# Substitutions in a minibinder against a bacterial DUF411 domain-containing protein

Target sequence: MASKITRRTAAATLAAAAAAPLAPSRAARPGAAEAVLYRDANCGCCGDYADHLRARGHAVRVVATDDLARIKREHGVPEALGSCHTTLVGGYVVEGHVPVGVVERLLVERPAIRGIALPGMPLGSPGMPGPKSEPFVIYALPRRAVGQPTIYAVE

Starting binder, 64 residues: QSRADQLFDLLLKYVLDPDAEEEFLEFGRRLMREGGPEERRLVRQYMDQHRQVREYHRRQRAAQ

A model of the two together, with the target as the first chain:
């Protein structure tokens, strides 16, 4: 039984570029996200926070509004925890001048909360002049309208 | 003024003053012994958050 190996001489080595698999579209680097920042149209001190997010690679669209209070209510931000801007990112609300590392931790951990808040405009927080003089207590906003206050992070 | 609210106020005091930790812990232990199921649930929640405040104070000491 003579087995004949019949092979065609490959005259054309047209290696189609289709041999390289598409790199998976990594769903952005962990913590990279698109954000929408709502600010009071008349607040001059709140504009720099978007730039802190952008410096970390997050895409930010800034929306000036005369009805920031409505945005806060719609996203479960209590009046007592409010600030001069409200950011929507990664399915979370981020109220105020939260240090961007804490926002990135939020986006990695993805806890079962609505969002986080740093009340007011603390000196030395991102987008505010310094110096920092007191701890930043970053609150967790519960998904339910009723709940006890909680701390997400202290910086 | 619930006892859970008082415990949270002590946690915030501990944020501002590292020497206030034991007052927070003593009140929390009392609520674990004497409180109902909801108060005990809240104590456990605030004890978890207390570790973040301890870590904050540790970082502040290391930065000095």
């Amino acid at each position: 039984m003579a087995s004949k190996i019949t092979r065609r001489t490959a005259a054309a080595t047209l290696a189609a570029a289709a041999a390289a698999p598409l790199a998976p579209s990594r769903a952005a680097r962990p913590g990279a996200a698109e954000a929408v920042l709502y600010r009071d149209a008349n607040c001059g001190c709140c504009g720099d926070y978007a730039d802190h997010l952008r410096a970390r690679g997050h895409a930010v669209r800034v929306v000036a509004t005369d009805d920031l209070a409505r945005i806060k209510r719609e996203h479960g931000v209590p009046e007592a925890l409010g600030s001069c801007h409200t950011t929507l990112v990664g399915g979370y609300v981020v109220e105020g001048h939260v240090p961007v590392g804490v926002v990135e931790r939020l986006l990695v951990e993805r806890p079962a909360i609505r969002g986080i808040a740093l009340p007011g405009m603390p000196l030395g927080s991102p987008g505010m002049p310094g110096p920092k003089s007191e701890p930043f207590v970053i609150y967790a906003l519960p998904r339910r309208a009723v709940g006890q206050p909680t701390i997400y992070a202290v910086e | 003024q619930s006892r859970a609210d008082q415990l949270f106020d002590l946690l915030l005091k501990y944020v501002l003053d590292p020497d206030a930790e034991e007052e927070f812990l003593e009140f929390g232990r009392r609520l674990m012994r004497e409180g109902g199921p909801e108060e005990r649930r809240l104590v456990r929640q605030y004890m978890d958050q207390h570790r973040q405040v301890r870590e904050y104070h540790r970082r502040q000491r290391a930065a000095q």

The site lay mainly on the target's C-terminal strands and loops, from P135 to E155. Binder helix 1 laid nonpolar side chains against target P135, V137, Y139 and I151, while helix 3 ran along target Q148 to E155 and hydrogen-bonded to the backbone. Every structure and binding outcome here was computed rather than measured. Each step made one or more substitutions in the running best, initially the starting binder.

## 1. F8R

Binder F8, in helix 1, rested against target Y139, P149, T150 and I151. The binder with F8R was predicted to bind far less avidly than the running best. It had no reliable pose, perhaps because a flexible, charged side chain replaced a ring in largely nonpolar surroundings.

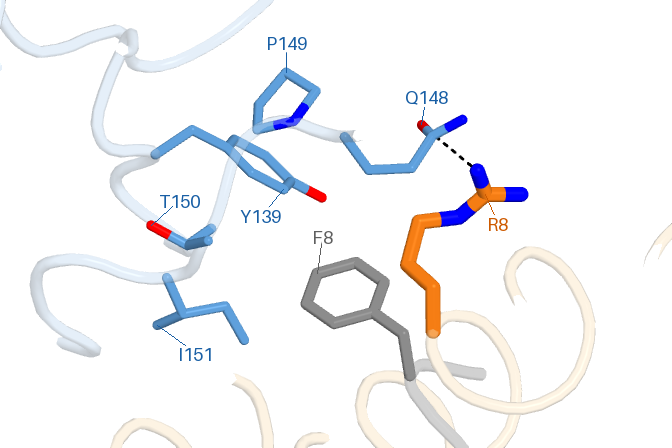
F8R near target Y139 and Q148 to I151, with the old side chain gray, the new one orange and target residues blue. These views use one predicted model apiece and draw its polar contacts as dashes; the text follows the consensus of the predictions, so the two can differ.

## 2. Q49Y+V53G

In helix 3, Q49 lay against target T150 and I151 and hydrogen-bonded to the I151 backbone, while V53 grazed target V154. With Q49Y+V53G, predicted binding went down. The binder adopted a different pose, with Y49 on target V108 and E109 and G53 lacking a stable contact. Losing the hydrogen bond or loosening the helix with glycine could each have contributed.

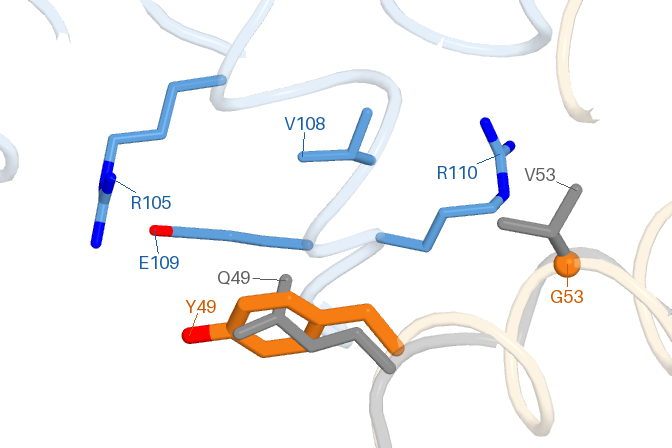
Q49Y+V53G near target R105, V108, E109 and R110, with the old binder laid onto the new pose.

## 3. F8I

F8I put a branched aliphatic side chain in place of the ring touching target Y139 and P149 to I151. The modelled binder underperformed the running best by a wide margin. No dependable pose emerged, suggesting that hydrophobicity alone was insufficient here.

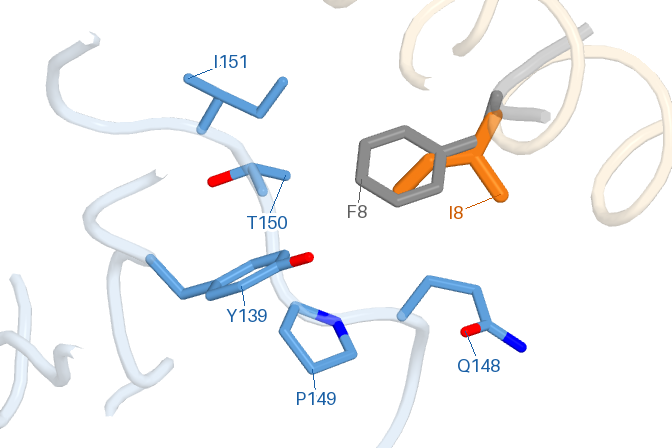
F8I beside target Y139 and Q148 to I151.

## 4. E26A+D48P

Neither binder E26 in helix 2 nor D48 in helix 3 touched the target consistently. Compared with the running best, E26A+D48P showed a gain in predicted affinity, and both substitutions were carried forward.

Neither new residue formed a lasting contact, but binder A4 now met target Q148, and Q45 eased away from target T150. These changes did not clearly explain the gain. Removing two negative charges or reshaping helix 3 with proline may have helped, but neither substitution was tested alone.

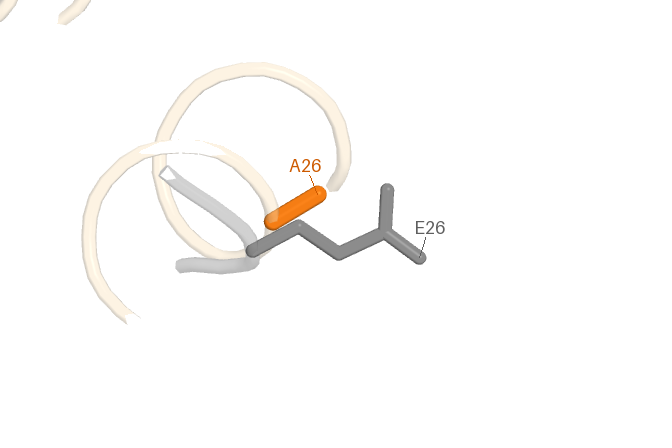
E26A, with no target residue close enough to be drawn.

## 5. V53Y

Binder V53 only brushed target V154. The V53Y variant's modelled engagement with the target faded sharply. It could not be placed reliably, possibly because tyrosine was too bulky for the space between helix 3 and the target strand.

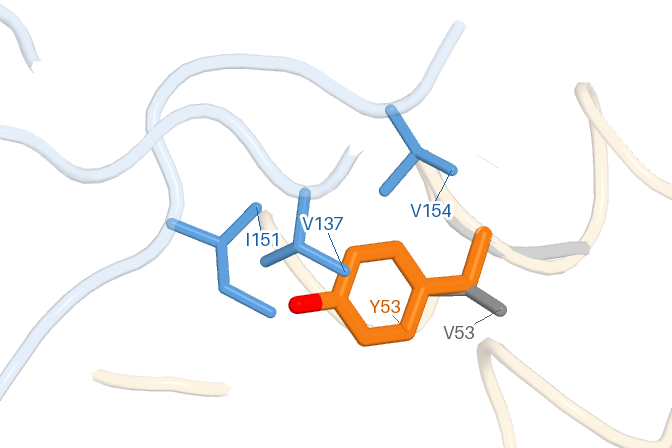
V53Y laid onto the earlier pose, near target V137, I151 and V154.

## 6. F8V+Q45A

Binder F8 sat against target Y139, P149 and I151, and Q45 lightly touched target T150. With F8V+Q45A, the binder was expected to bind much less readily. V8 only grazed target Q148, and A45 had no stable contact. Binder Y46 gained target T150, while A4 lost target Q148. Valine was probably too short to replace the ring, though Q45A may have shared the cost.

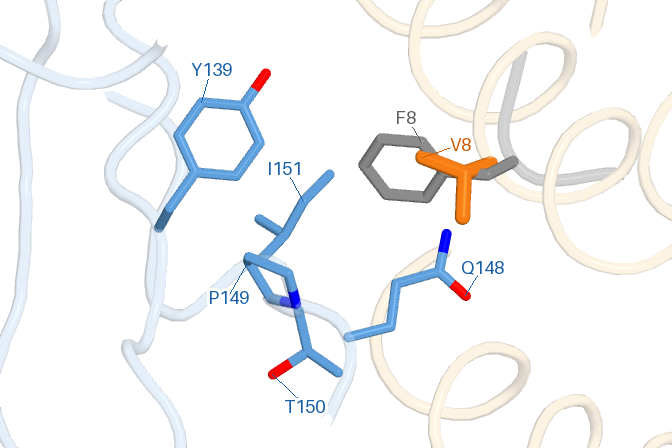
F8V beside target Y139 and Q148 to I151.

## 7. Q49M

Binder Q49 contacted target T150 and I151, including a hydrogen bond to the I151 backbone. The binder with Q49M was predicted to bind far less avidly than the running best. No convincing pose was found. Methionine is similar in size to glutamine but lacks its amide, which pointed to the hydrogen bond as the important feature.

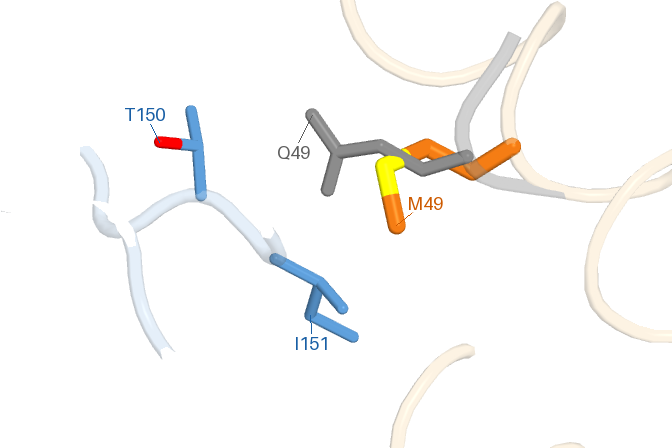
Q49M laid onto the earlier pose, near target T150 and I151.

## 8. V15R

V15, in binder helix 1, nestled against target P135, V137 and V154. When V15R was applied, computed binding dropped steeply. The binder took another pose, with R15 against target A80 and P119. The original nonpolar patch probably could not accommodate a long, charged side chain.

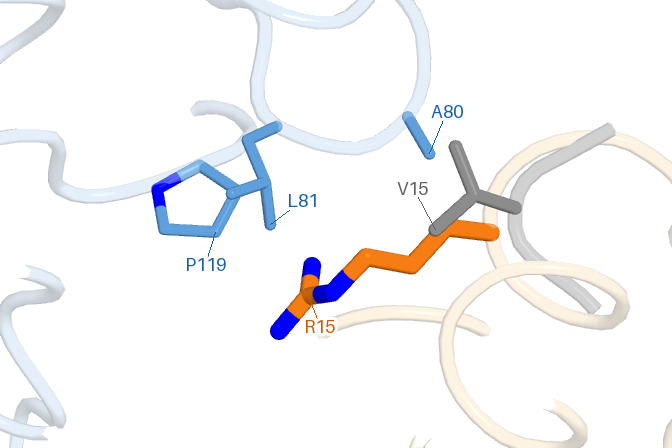
V15R near target A80, L81 and P119, with the old binder laid onto the new pose.

## 9. D5Y

D5, early in binder helix 1, just reached target Q148. In the prediction, D5Y underperformed the running best. Y5 found no steady partner, and binder Q52 lost its hydrogen bond to the target Y152 backbone. A small polar residue may have suited target Q148 better, but the distant loss had no obvious cause.

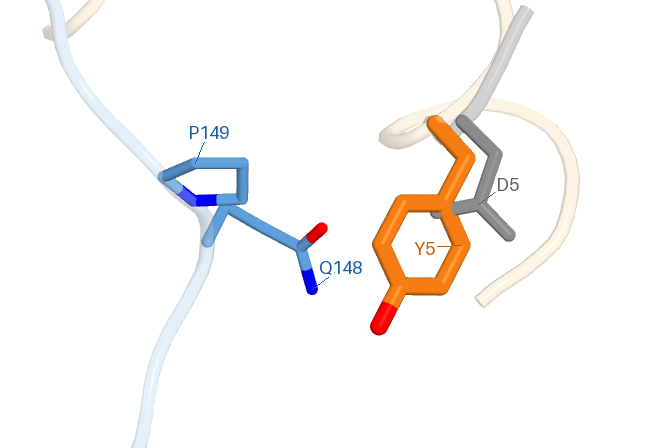
D5Y beside target Q148 and P149.

## 10. A4T+Q49L

Binder A4 touched target Q148, while Q49 lay along target T150 and I151 and bonded to the backbone. Compared with the running best, A4T+Q49L showed a large loss of predicted affinity. The pose became uncertain. Leucine, like methionine, could not supply the amide's hydrogen bond, a plausible cause, although the effect of A4T was not isolated.

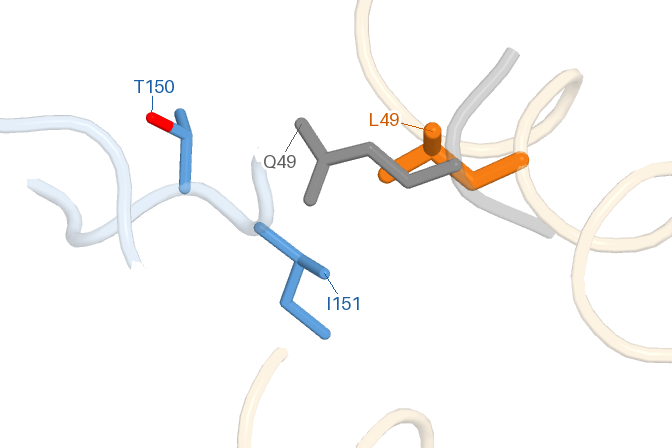
Q49L laid onto the earlier pose, near target T150 and I151.

## 11. L12D+L16F

In helix 1, L12 rested on target V137 and L16 on target P135. The L12D+L16F variant's predicted engagement weakened. F16 kept the contact with target P135, but D12 only skimmed target Y139. Binder A4, F8 and V15 lost target Q148, I151 and V154 respectively, although D5 gained a hydrogen bond to target Q148. A charge within the helix's nonpolar face seemed the likelier cause.

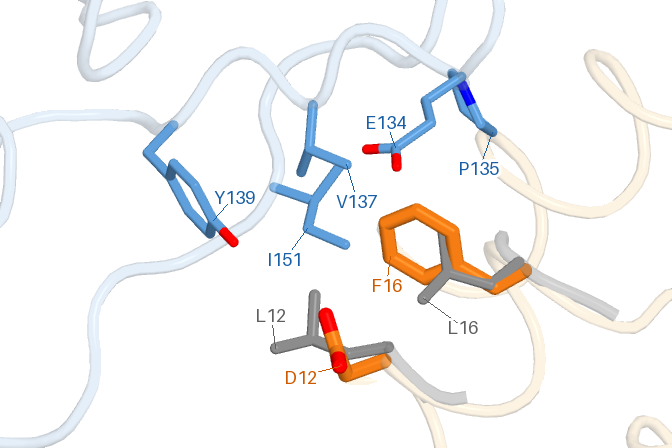
L12D+L16F near target E134, P135, V137, Y139 and I151.

## 12. L16Y

Binder L16 had target P135 as its only partner. With L16Y, the binder was expected to bind more readily, and it became the running best. Y16 reached both P135 and V137 on the target. Aromatic rings often pack well against proline, and the larger side chain probably covered more of this patch.

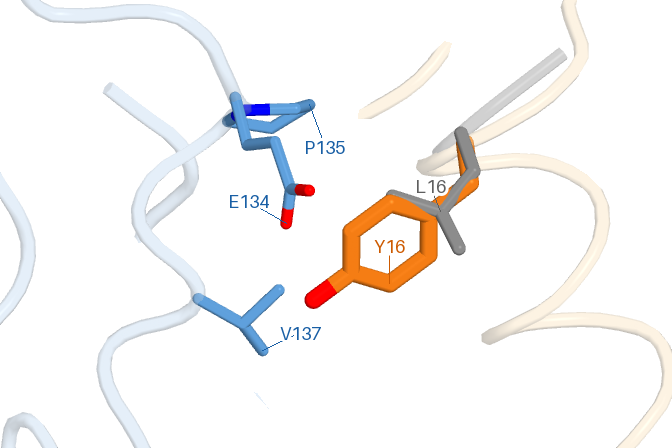
L16Y beside target E134, P135 and V137.

## 13. F8R+G28A

Binder F8 contacted target Y139, P149 and I151, whereas G28 in helix 2 had no regular target contact. The binder with F8R+G28A was predicted to bind less avidly than the running best. The pose shifted, R8 merely brushed target Q148, and A28 gained no partner. Binder A4, L12 and V15 lost target Q148, V137 and V154 respectively, suggesting that the ring had helped seat helix 1.

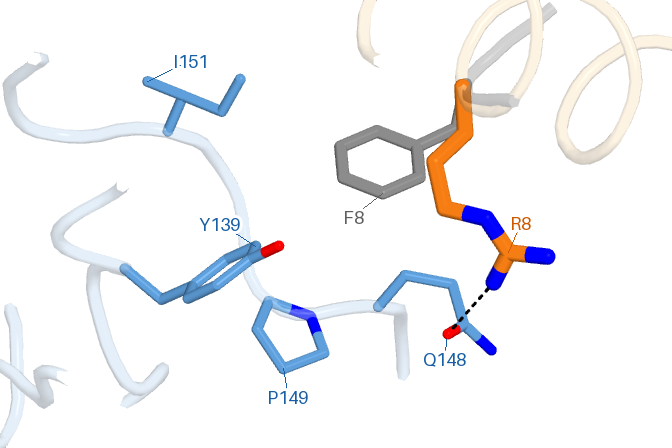
F8R beside target Y139, Q148, P149 and I151.

## 14. A4L

A4, near the start of binder helix 1, sat against target Q148. With A4L applied, modelled binding went down. L4 still touched that residue, and binder Q45 gained a hydrogen bond to target T150, so the contacts did not explain the decline.

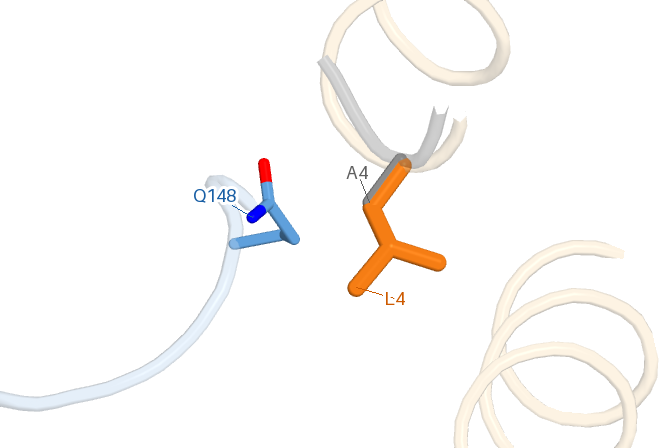
A4L beside target Q148.

## 15. F8R

F8R was now made alone in the binder carrying Y16, replacing the ring on target Y139, P149 and I151. It was predicted to underperform the running best. R8 lay against target Q148 and hydrogen-bonded to it, while binder Q52 gained a hydrogen bond to target R105 and contact with Y152. However, binder A4 lost target Q148, and both L12 and Y16 lost target V137. The new polar contacts apparently could not repay the lost nonpolar packing.

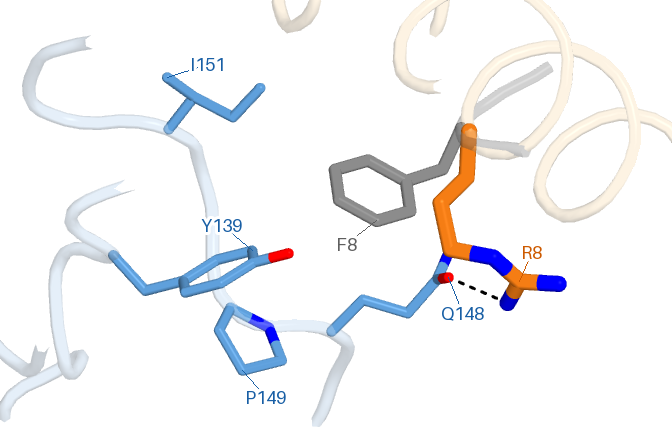
F8R near target Y139, Q148, P149 and I151.

## 16. Q49F+Y56L

In helix 3, Q49 engaged target T150 and I151, and Y56 covered target P135, V154 and E155. Relative to the running best, Q49F+Y56L showed a large loss of computed affinity. No reliable pose remained. This fitted the other losses of the Q49 amide, but removing the ring at binder position 56 may also have mattered.

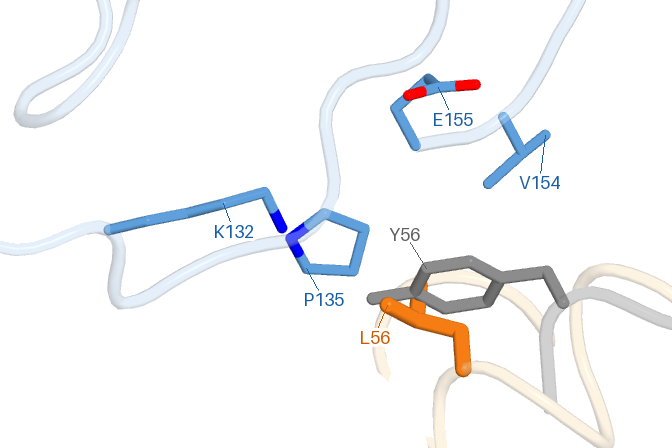
Y56L beside target K132, P135, V154 and E155.

## 17. L12M+Q45I

Binder L12 leaned on target V137, and Q45 made marginal contact with target T150. The L12M+Q45I variant's engagement was expected to fade. Both new residues kept those contacts, but binder Y16 lost target V137. Methionine may have disturbed the packing of the nearby ring, though the two substitutions were not separated.

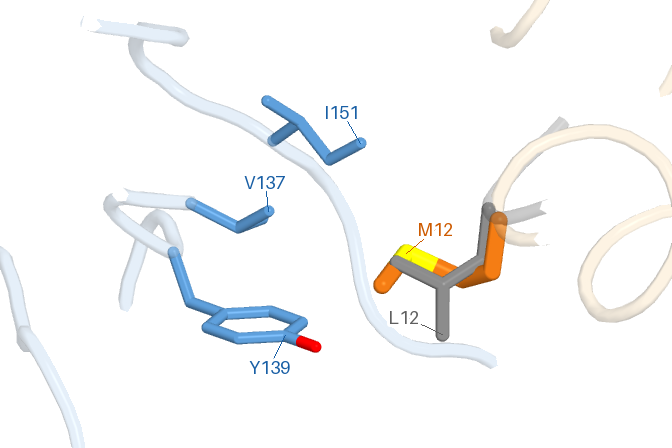
L12M beside target V137, Y139 and I151.

## 18. F8I+L11A

Binder F8 and L11 shared target I151, with the ring also reaching Y139 and P149. With F8I+L11A, the binder was predicted to bind much less readily. I8 met target Q148, T150 and I151, while A11 scarcely reached I151. Binder L12 gained target I151 and Y46 gained T150, but binder A4 and L42 lost target Q148, and Y16 lost V137. The interface seemed to rearrange around the smaller side chains without replacing what they had removed.

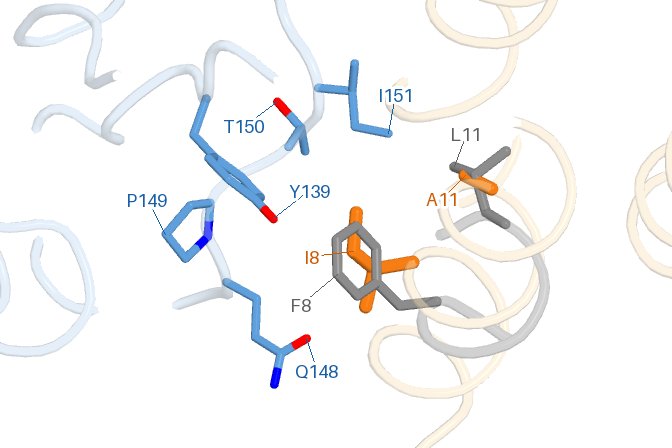
F8I+L11A near target Y139 and Q148 to I151.

## 19. Y56F

Y56F removed the hydroxyl from the binder ring lying on target P135, V154 and E155. The modelled binder performed about like the running best, and the substitution was not carried forward. F56 kept the same contacts, suggesting that the hydroxyl contributed little.

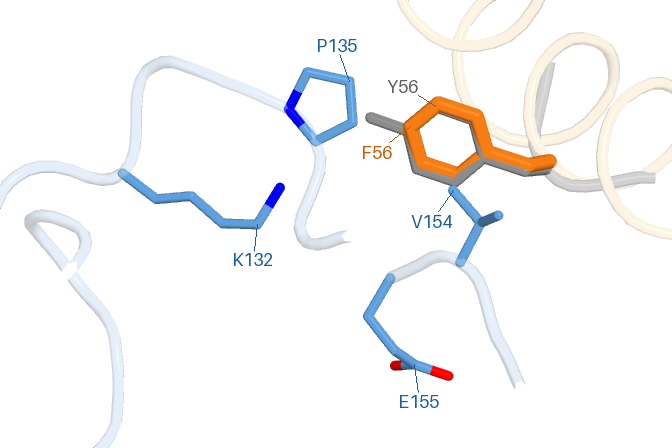
Y56F beside target K132, P135, V154 and E155.

## The best design

The overall best carried L16Y+E26A+D48P. It was predicted to bind far better than the starting binder, with a confidently modelled interface.

Final sequence: QSRADQLFDLLLKYVYDPDAEEEFLAFGRRLMREGGPEERRLVRQYMPQHRQVREYHRRQRAAQ

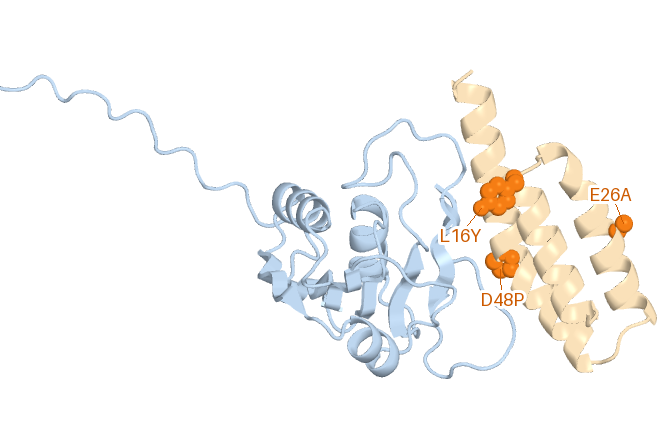
The final complex, with the target pale blue, the binder pale orange and the side chains changed by L16Y+E26A+D48P as orange spheres.

## What this target wanted from a binder

On helix 1, the predictions favored a continuous nonpolar face with an aromatic ring at each end: F8 on target Y139, P149 and I151, and Y16 on target P135 and V137. Between them, aliphatic L11, L12 and V15 covered target I151, V137, P135 and V154. Beside target Q148, the small A4 and D5 fared better than bulkier replacements.

On helix 3, the favored design used polar side chains to hydrogen-bond to the target backbone: Y46 to P149, Q49 to I151, Q52 to Y152 and R59 to V154. Of these binder residues only Q49 was varied, and every variant lacking its amide fared worse. Either tyrosine or phenylalanine served at binder position 56. Outside the direct contacts, E26A+D48P was favored as a pair, for uncertain reasons.

The predictions argued against arginine or smaller aliphatic residues at binder position 8, arginine at 15 and tyrosine at 53. Aspartate at 12 and alanine at 11 also looked unfavorable, though each was seen only alongside another substitution.